Reshaping a nanobody against YbeY

The starting design is a 122-residue nanobody modelled against the helical face of YbeY, an endoribonuclease from Alphaproteobacteria. Every structure and binding outcome here is computed rather than measured.

Target: MQAIPSSGEPNRQGDVSILLTDDATIARLNADHRGKSGPTNVLSFPAHESAQDWLGDIAIAHGVVMREADERSIAPRDHLIHLLIHGFLHLHGYDHIDDEDAERMEAIERRALARLDIADPYAVGGRMND

Starting nanobody: QVQLQESGGGLVQPGGSLRLSCSASGSTSNIFDLGWYRQALGKQRELVANIITGIITSYIDSVKGRFTISRDNAKNMVYLQMNSLKPEDTAVYFCNAEKLNPFSPEGLDEYWGQGTQVTVSS

Predicted complex (target, then binder):
């Protein structure tokens, strides 16, 4: 039994706000935040240093999730959960710039996903592109 | 450091209910996974239920539909509502927290409570 955000509105989950949105909205956010064109699957927006107890925001593009899940022949729900966990780890300062950091981050993701009976997303694919 | 304190265990008849509580105190930011484990006499400790990122819940098959994990962020509490209890549920129940630490070798720090006994017996 898992709870997954499904609305197009921001949903506060403790110290994090989650927005499940469309391609157009996330493309605008991607351009504004990272200077890159087009939609992406997940964006993380860490809270300002001065914010107490607030971690930040995660935005996930429903359309990108569906297309990527179809391309990889995996359940869209499983992909969405992975992206949520991935974005959550970014809010806590994890990254995958070098191999050692990537391996640490991916190990946490695999551990969490395995408890949910979700297949290792890194078994056949490469590192997340974010 | 995180300190975990369980309560709510006890003796109950088959078919009865109990509500376990776990109070988290100390440095409770960055908690990634909160869960309940149990260990029956002579057996290995096993995961029962958990909440990942405060959002995603999971249960082992033997308790699905009978147990419900929930979290109250304002009170730093985690609960395990246990209904339709069976003798096979008899165990010491432990609260567990995994806290994110990007600078540790595993990327996580793990904390355990001292446990609370649940006994299901006629």

Numbering runs sequentially along each chain, not by an antibody scheme. CDR1 and CDR2 cover a hydrophobic patch around the target's Ile85 and Phe88, CDR3 reaches its Tyr94, and acidic residues meet its Arg111 and Arg115. Each mutant is made from the parent, the best design so far.

Problem: CDR1's Phe32 rests on the target's Ile85, Phe88, Leu89, Ile108 and Ala112. Does F32S hold on as well as the parent?

Solution: No, it is predicted to hold less well. Ser32 reaches only the target's Phe88, and a small polar side chain probably suits this greasy surface poorly.

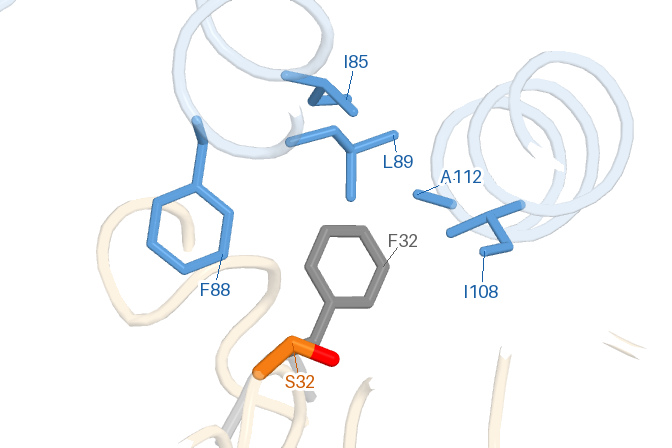
F32S beside the target's Ile85, Phe88, Leu89, Ile108 and Ala112, with the old side chain gray, the new orange and target residues blue. Throughout, dashed lines are the polar contacts of just the one model drawn; the text follows the consensus of the predictions, so the two can differ.

Problem: CDR1's Ile31 grazes the target's Phe88, and the backbone of CDR3's Ser104 hydrogen-bonds to its Arg104. How does I31T+S104K compare?

Solution: It is predicted to underperform badly. No reliable binding pose emerges, and neither substitution can be blamed alone.

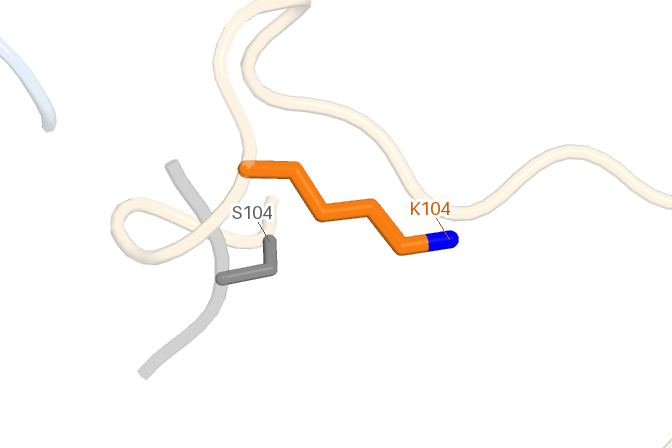
S104K laid onto the parent's pose, with no target residue near enough to draw.

Problem: Only improvements are worth keeping. Does S104A, at that same backbone-bonded serine, qualify?

Solution: It doesn't; predicted binding is flat. Ala104 has no lasting target contact, so the bond seems dispensable.

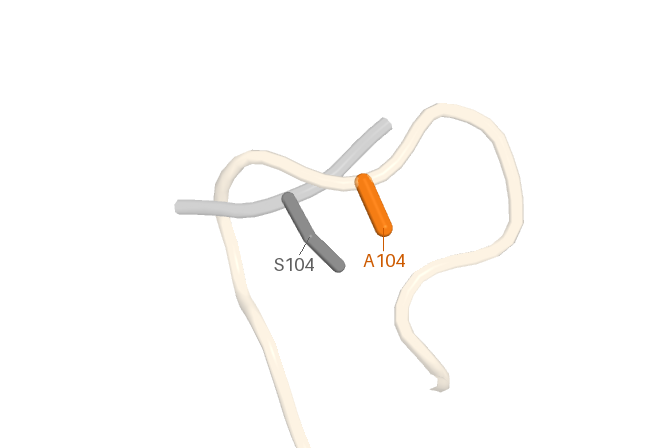
S104A, with no target residue close enough to show.

Problem: CDR1's Asp33 forms a salt bridge with the target's Arg115. Does D33P bind more firmly?

Solution: No, far less firmly in the prediction, with no dependable pose. Proline removes the charge and constrains the backbone, and either could be responsible.

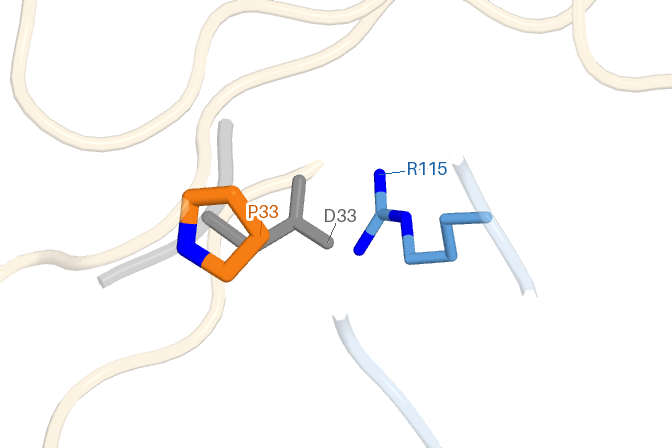
D33P with the target's Arg115.

Problem: CDR2's Thr53 lies against the target's Phe88. Is complex formation favoured or disfavoured by T53I?

Solution: Favoured, the prediction says, and this becomes the parent. Ile53 spans the target's Leu84, Ile85 and Phe88, while binder Ile56 gains its Ile81. Replacing a hydroxyl with hydrocarbon probably buries the patch better, outweighing two hydrogen bonds lost elsewhere.

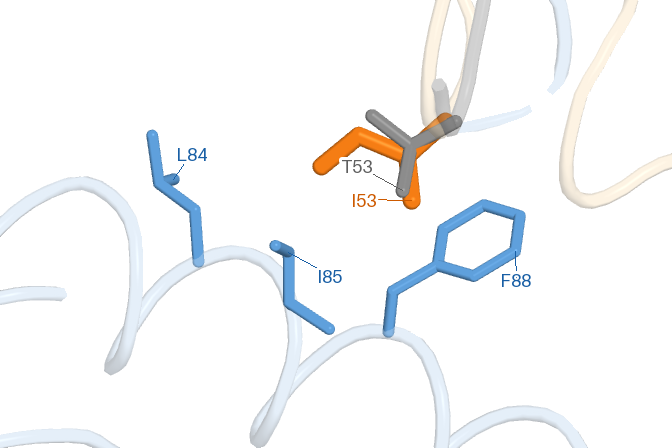
T53I with the target's Leu84, Ile85 and Phe88.

Problem: Ile53 covers that patch; in CDR3, Gly107's backbone bonds to the target's Tyr94 and Leu108 touches its Ile108. Does I53F+G107I+L108W hold on as well?

Solution: No, its predicted hold is much weaker. Phe53 trades the target's Leu84 for Leu89, Ile107 loses its bond, and Trp108 shifts to the target's Arg111. Binder Phe32 also loses the target's Ile85 and Phe88, suggesting that the combined bulk disturbs the fit.

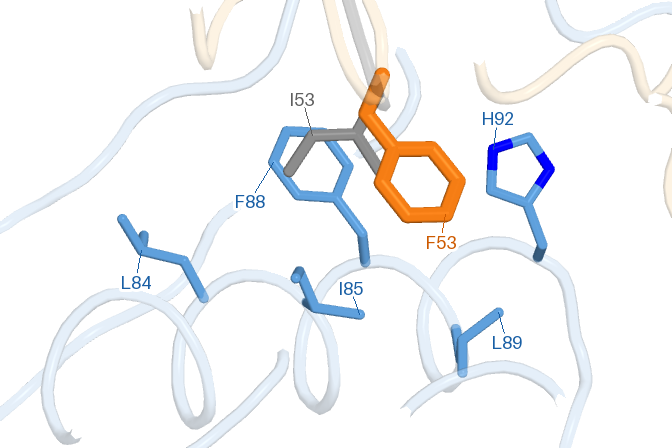
I53F with the target's Leu84, Ile85, Phe88, Leu89 and His92.

Problem: CDR2's Ile52 contacts the target's Ile85, Ala112 and Leu116, and CDR3's Pro102 leans on its Tyr94. How does I52T+P102K compare?

Solution: It probably outperforms the parent in predicted binding, and replaces it. Thr52 keeps only the target's Ile85, while Lys102 adds a backbone hydrogen bond to its Tyr94. Unlike proline, lysine has a backbone NH to donate, which may help, though neither substitution is tested alone.

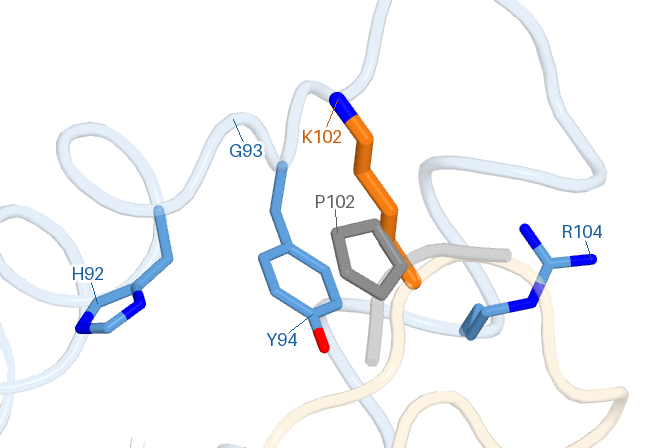
P102K with the target's His92, Gly93, Tyr94 and Arg104.

Problem: CDR1's Ser29 has no stable contact, Phe32 covers the hydrophobic patch, and Leu108 meets the target's Ile108. Does S29F+F32I+L108V qualify as an improvement?

Solution: It doesn't; computed binding is about level, and the parent stays. Phe29 finds the target's Leu55 and His92, Ile32 keeps only its Phe88, and Val108 moves to its Arg111. Binder Asp33 loses its salt bridge while Arg71 gains one to the target's Asp15, so gains and losses may cancel.

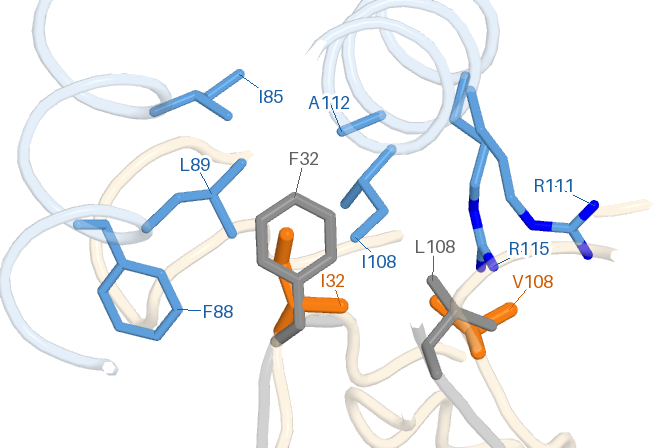
F32I+L108V with target residues including Phe88, Ile108 and Arg111.

Problem: CDR2's Thr57 now rests on the target's Gln2. Does T57S bind more firmly?

Solution: No, about as firmly in the model. Ser57 only brushes the target's Met1 and Leu116, so the missing methyl group apparently contributes little.

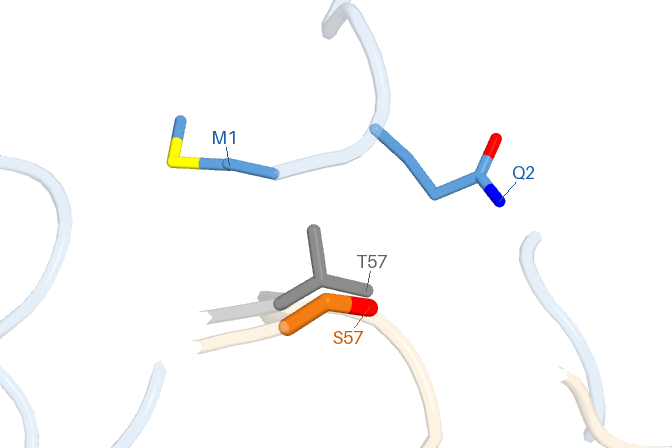
T57S with the target's Met1 and Gln2.

Problem: Phe32 sits on the hydrophobic patch, CDR2's Ser58 touches the target's Leu116, and CDR3's Glu98 pairs with its Arg111 and Arg115. Does F32H+S58V+E98L favour the complex?

Solution: The complex is strongly disfavoured in the prediction. His32 retains only the target's Ile85 and Phe88, Val58 stays on its Leu116, and Leu98 touches its Arg115 without any salt bridge. Lost charge pairing and polarity on a greasy patch are both plausible causes.

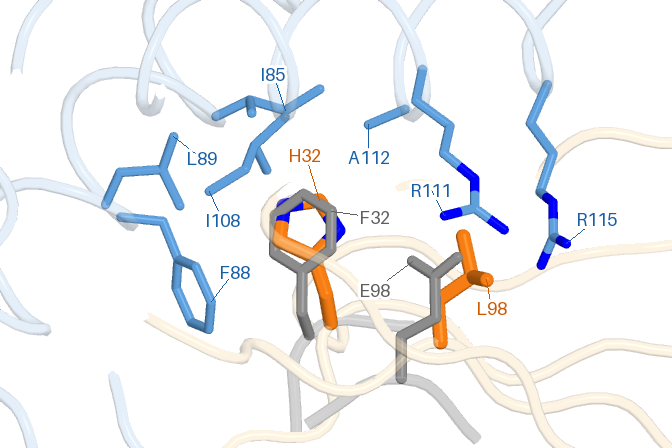
F32H+E98L with target residues including Ile85, Phe88, Arg111 and Arg115.

Problem: Phe32 still covers the patch, and the backbones of CDR3's Asn101 and Lys102 bond to the target's Tyr94. Does F32I+N101D+K102P hold on as well?

Solution: Yes, about as well by prediction. Ile32 touches only the target's Phe88, Asp101 skims its Tyr94, and Pro102 makes a backbone bond to its Arg104. Binder Leu100 picks up the target's Ile108, perhaps compensating for the smaller residue 32.

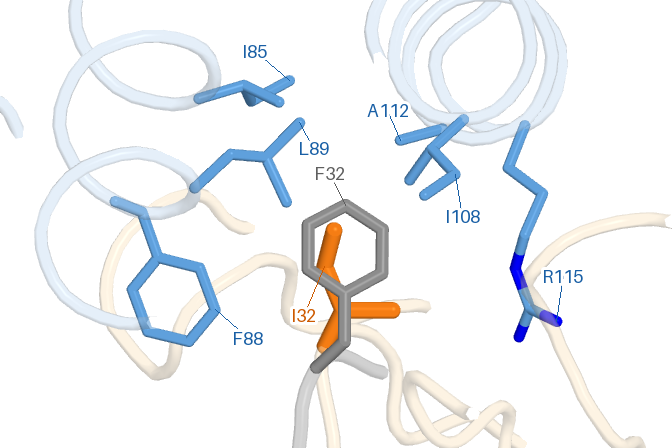
F32I with target residues including Ile85, Phe88 and Ile108.

Problem: Glu98 bridges the target's Arg111 and Arg115, and Asn101's backbone bonds to its Tyr94. How does E98D+N101D compare?

Solution: It probably matches the parent's predicted binding. Both salt bridges and the backbone bond survive, suggesting that charge matters more than length at 98.

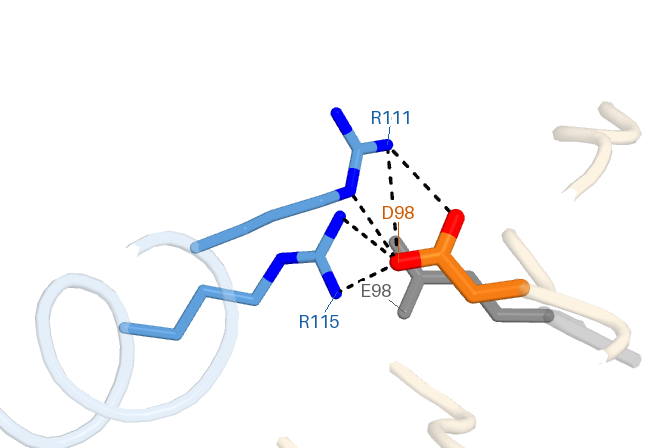
E98D with the target's Arg111 and Arg115.

Problem: Phe32 lies across the patch, Thr52 touches the target's Ile85, and Leu108 its Ile108. Does F32I+T52V+L108V qualify as an improvement?

Solution: It qualifies; predicted binding rises, making this the parent. Ile32 contacts the target's Phe88, Val52 its Ile85 and Leu116, and Val108 its Arg111. Binder Tyr37 gains a hydrogen bond to the target's Arg115, and Glu106 a salt bridge to its Arg111. F32I+L108V was neutral alongside S29F, which hints that nonpolar Val52 helps without proving it.

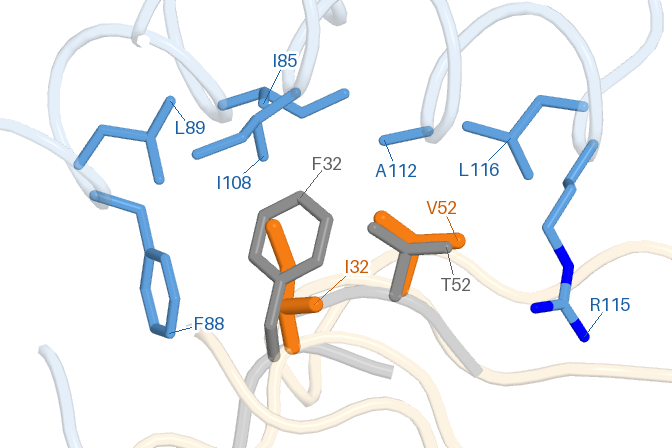
F32I+T52V with target residues including Ile85, Phe88 and Leu116.

Problem: CDR3's Leu100 nestles among the target's Leu89, His92, Tyr94 and Ile108. Does L100W bind more firmly?

Solution: No, it is expected to bind far less firmly. Trp100 hydrogen-bonds to the target's His92 and still touches its Tyr94, but loses its Leu89 and Ile108. The indole is probably too large to sit where leucine does.

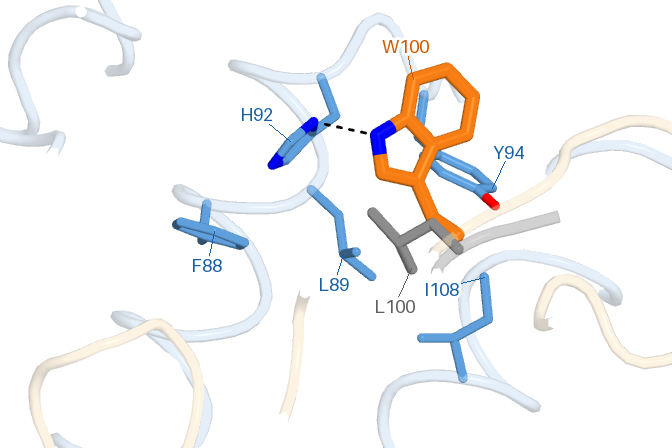
L100W with the target's Phe88, Leu89, His92, Tyr94 and Ile108.

Problem: Ser29 makes no lasting contact, and Glu98 pairs with both target arginines. Is the complex favoured or disfavoured by S29F+E98D?

Solution: Neither; predicted formation hardly changes, so the parent remains. Asp98 preserves both bridges, and Phe29 reaches the target's Leu55 and His92. The contacts don't explain why that extra packing brings no gain.

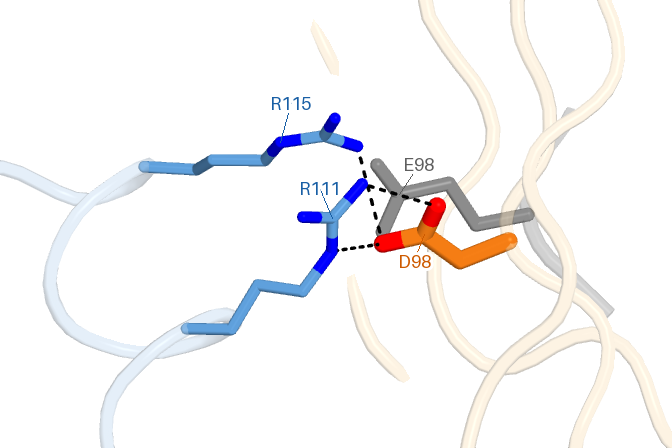
E98D beside the target's Arg111 and Arg115.

Problem: CDR1's Ser29 and Leu34 lack stable target contacts, while Glu98 holds its salt bridges. Does S29F+L34I+E98D hold on as well?

Solution: Yes, just about as well in the prediction. Phe29 and Asp98 repeat their previous contacts, and Ile34 stays off the target, probably why it adds nothing.

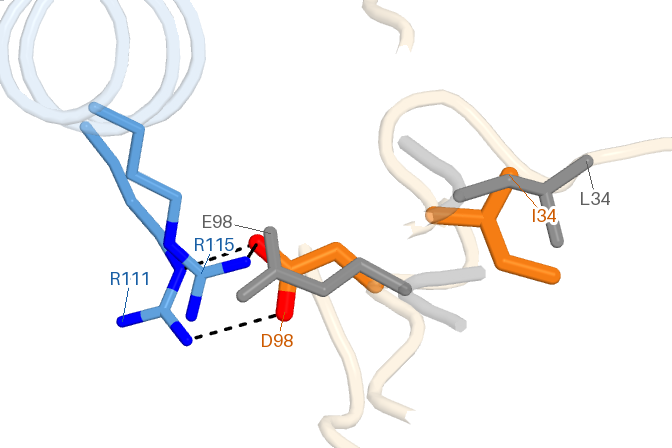
E98D+L34I with the target's Arg111 and Arg115.

The best design overall carries F32I+I52V+T53I+P102K+L108V relative to the start. It is predicted to bind far better, with a confidently modelled interface.

Final nanobody: QVQLQESGGGLVQPGGSLRLSCSASGSTSNIIDLGWYRQALGKQRELVANIVIGIITSYIDSVKGRFTISRDNAKNMVYLQMNSLKPEDTAVYFCNAEKLNKFSPEGVDEYWGQGTQVTVSS

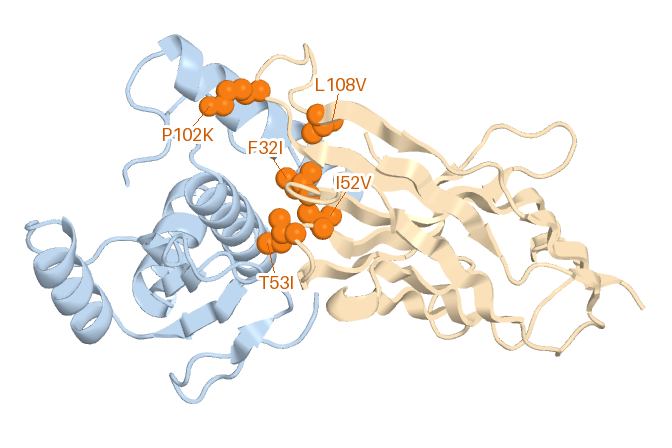
The final complex, with the target pale blue, the binder pale orange and side chains that differ from the start as orange spheres.

The predictions favor medium-sized hydrophobic side chains on this target's helical face. Binder Ile53, over the target's Leu84, Ile85 and Phe88, is the only gain traced to a single substitution. Val52 and Ile56 extend the cover to the target's Leu116, and binder position 32 accepts phenylalanine or, in the combinations tried, isoleucine. Leucine suits binder position 100, against the target's Leu89, His92, Tyr94 and Ile108. The target's Arg111 and Arg115 call for acids: Asp33, and glutamate or aspartate at 98, supported by Glu106 and Glu110.

The predictions argue against serine at 32, proline at 33 and tryptophan at 100. Less certainly, since these came in combinations, they also discourage removing the charge at 98, adding bulk at 53, 107 and 108 together, and pairing I31T with S104K.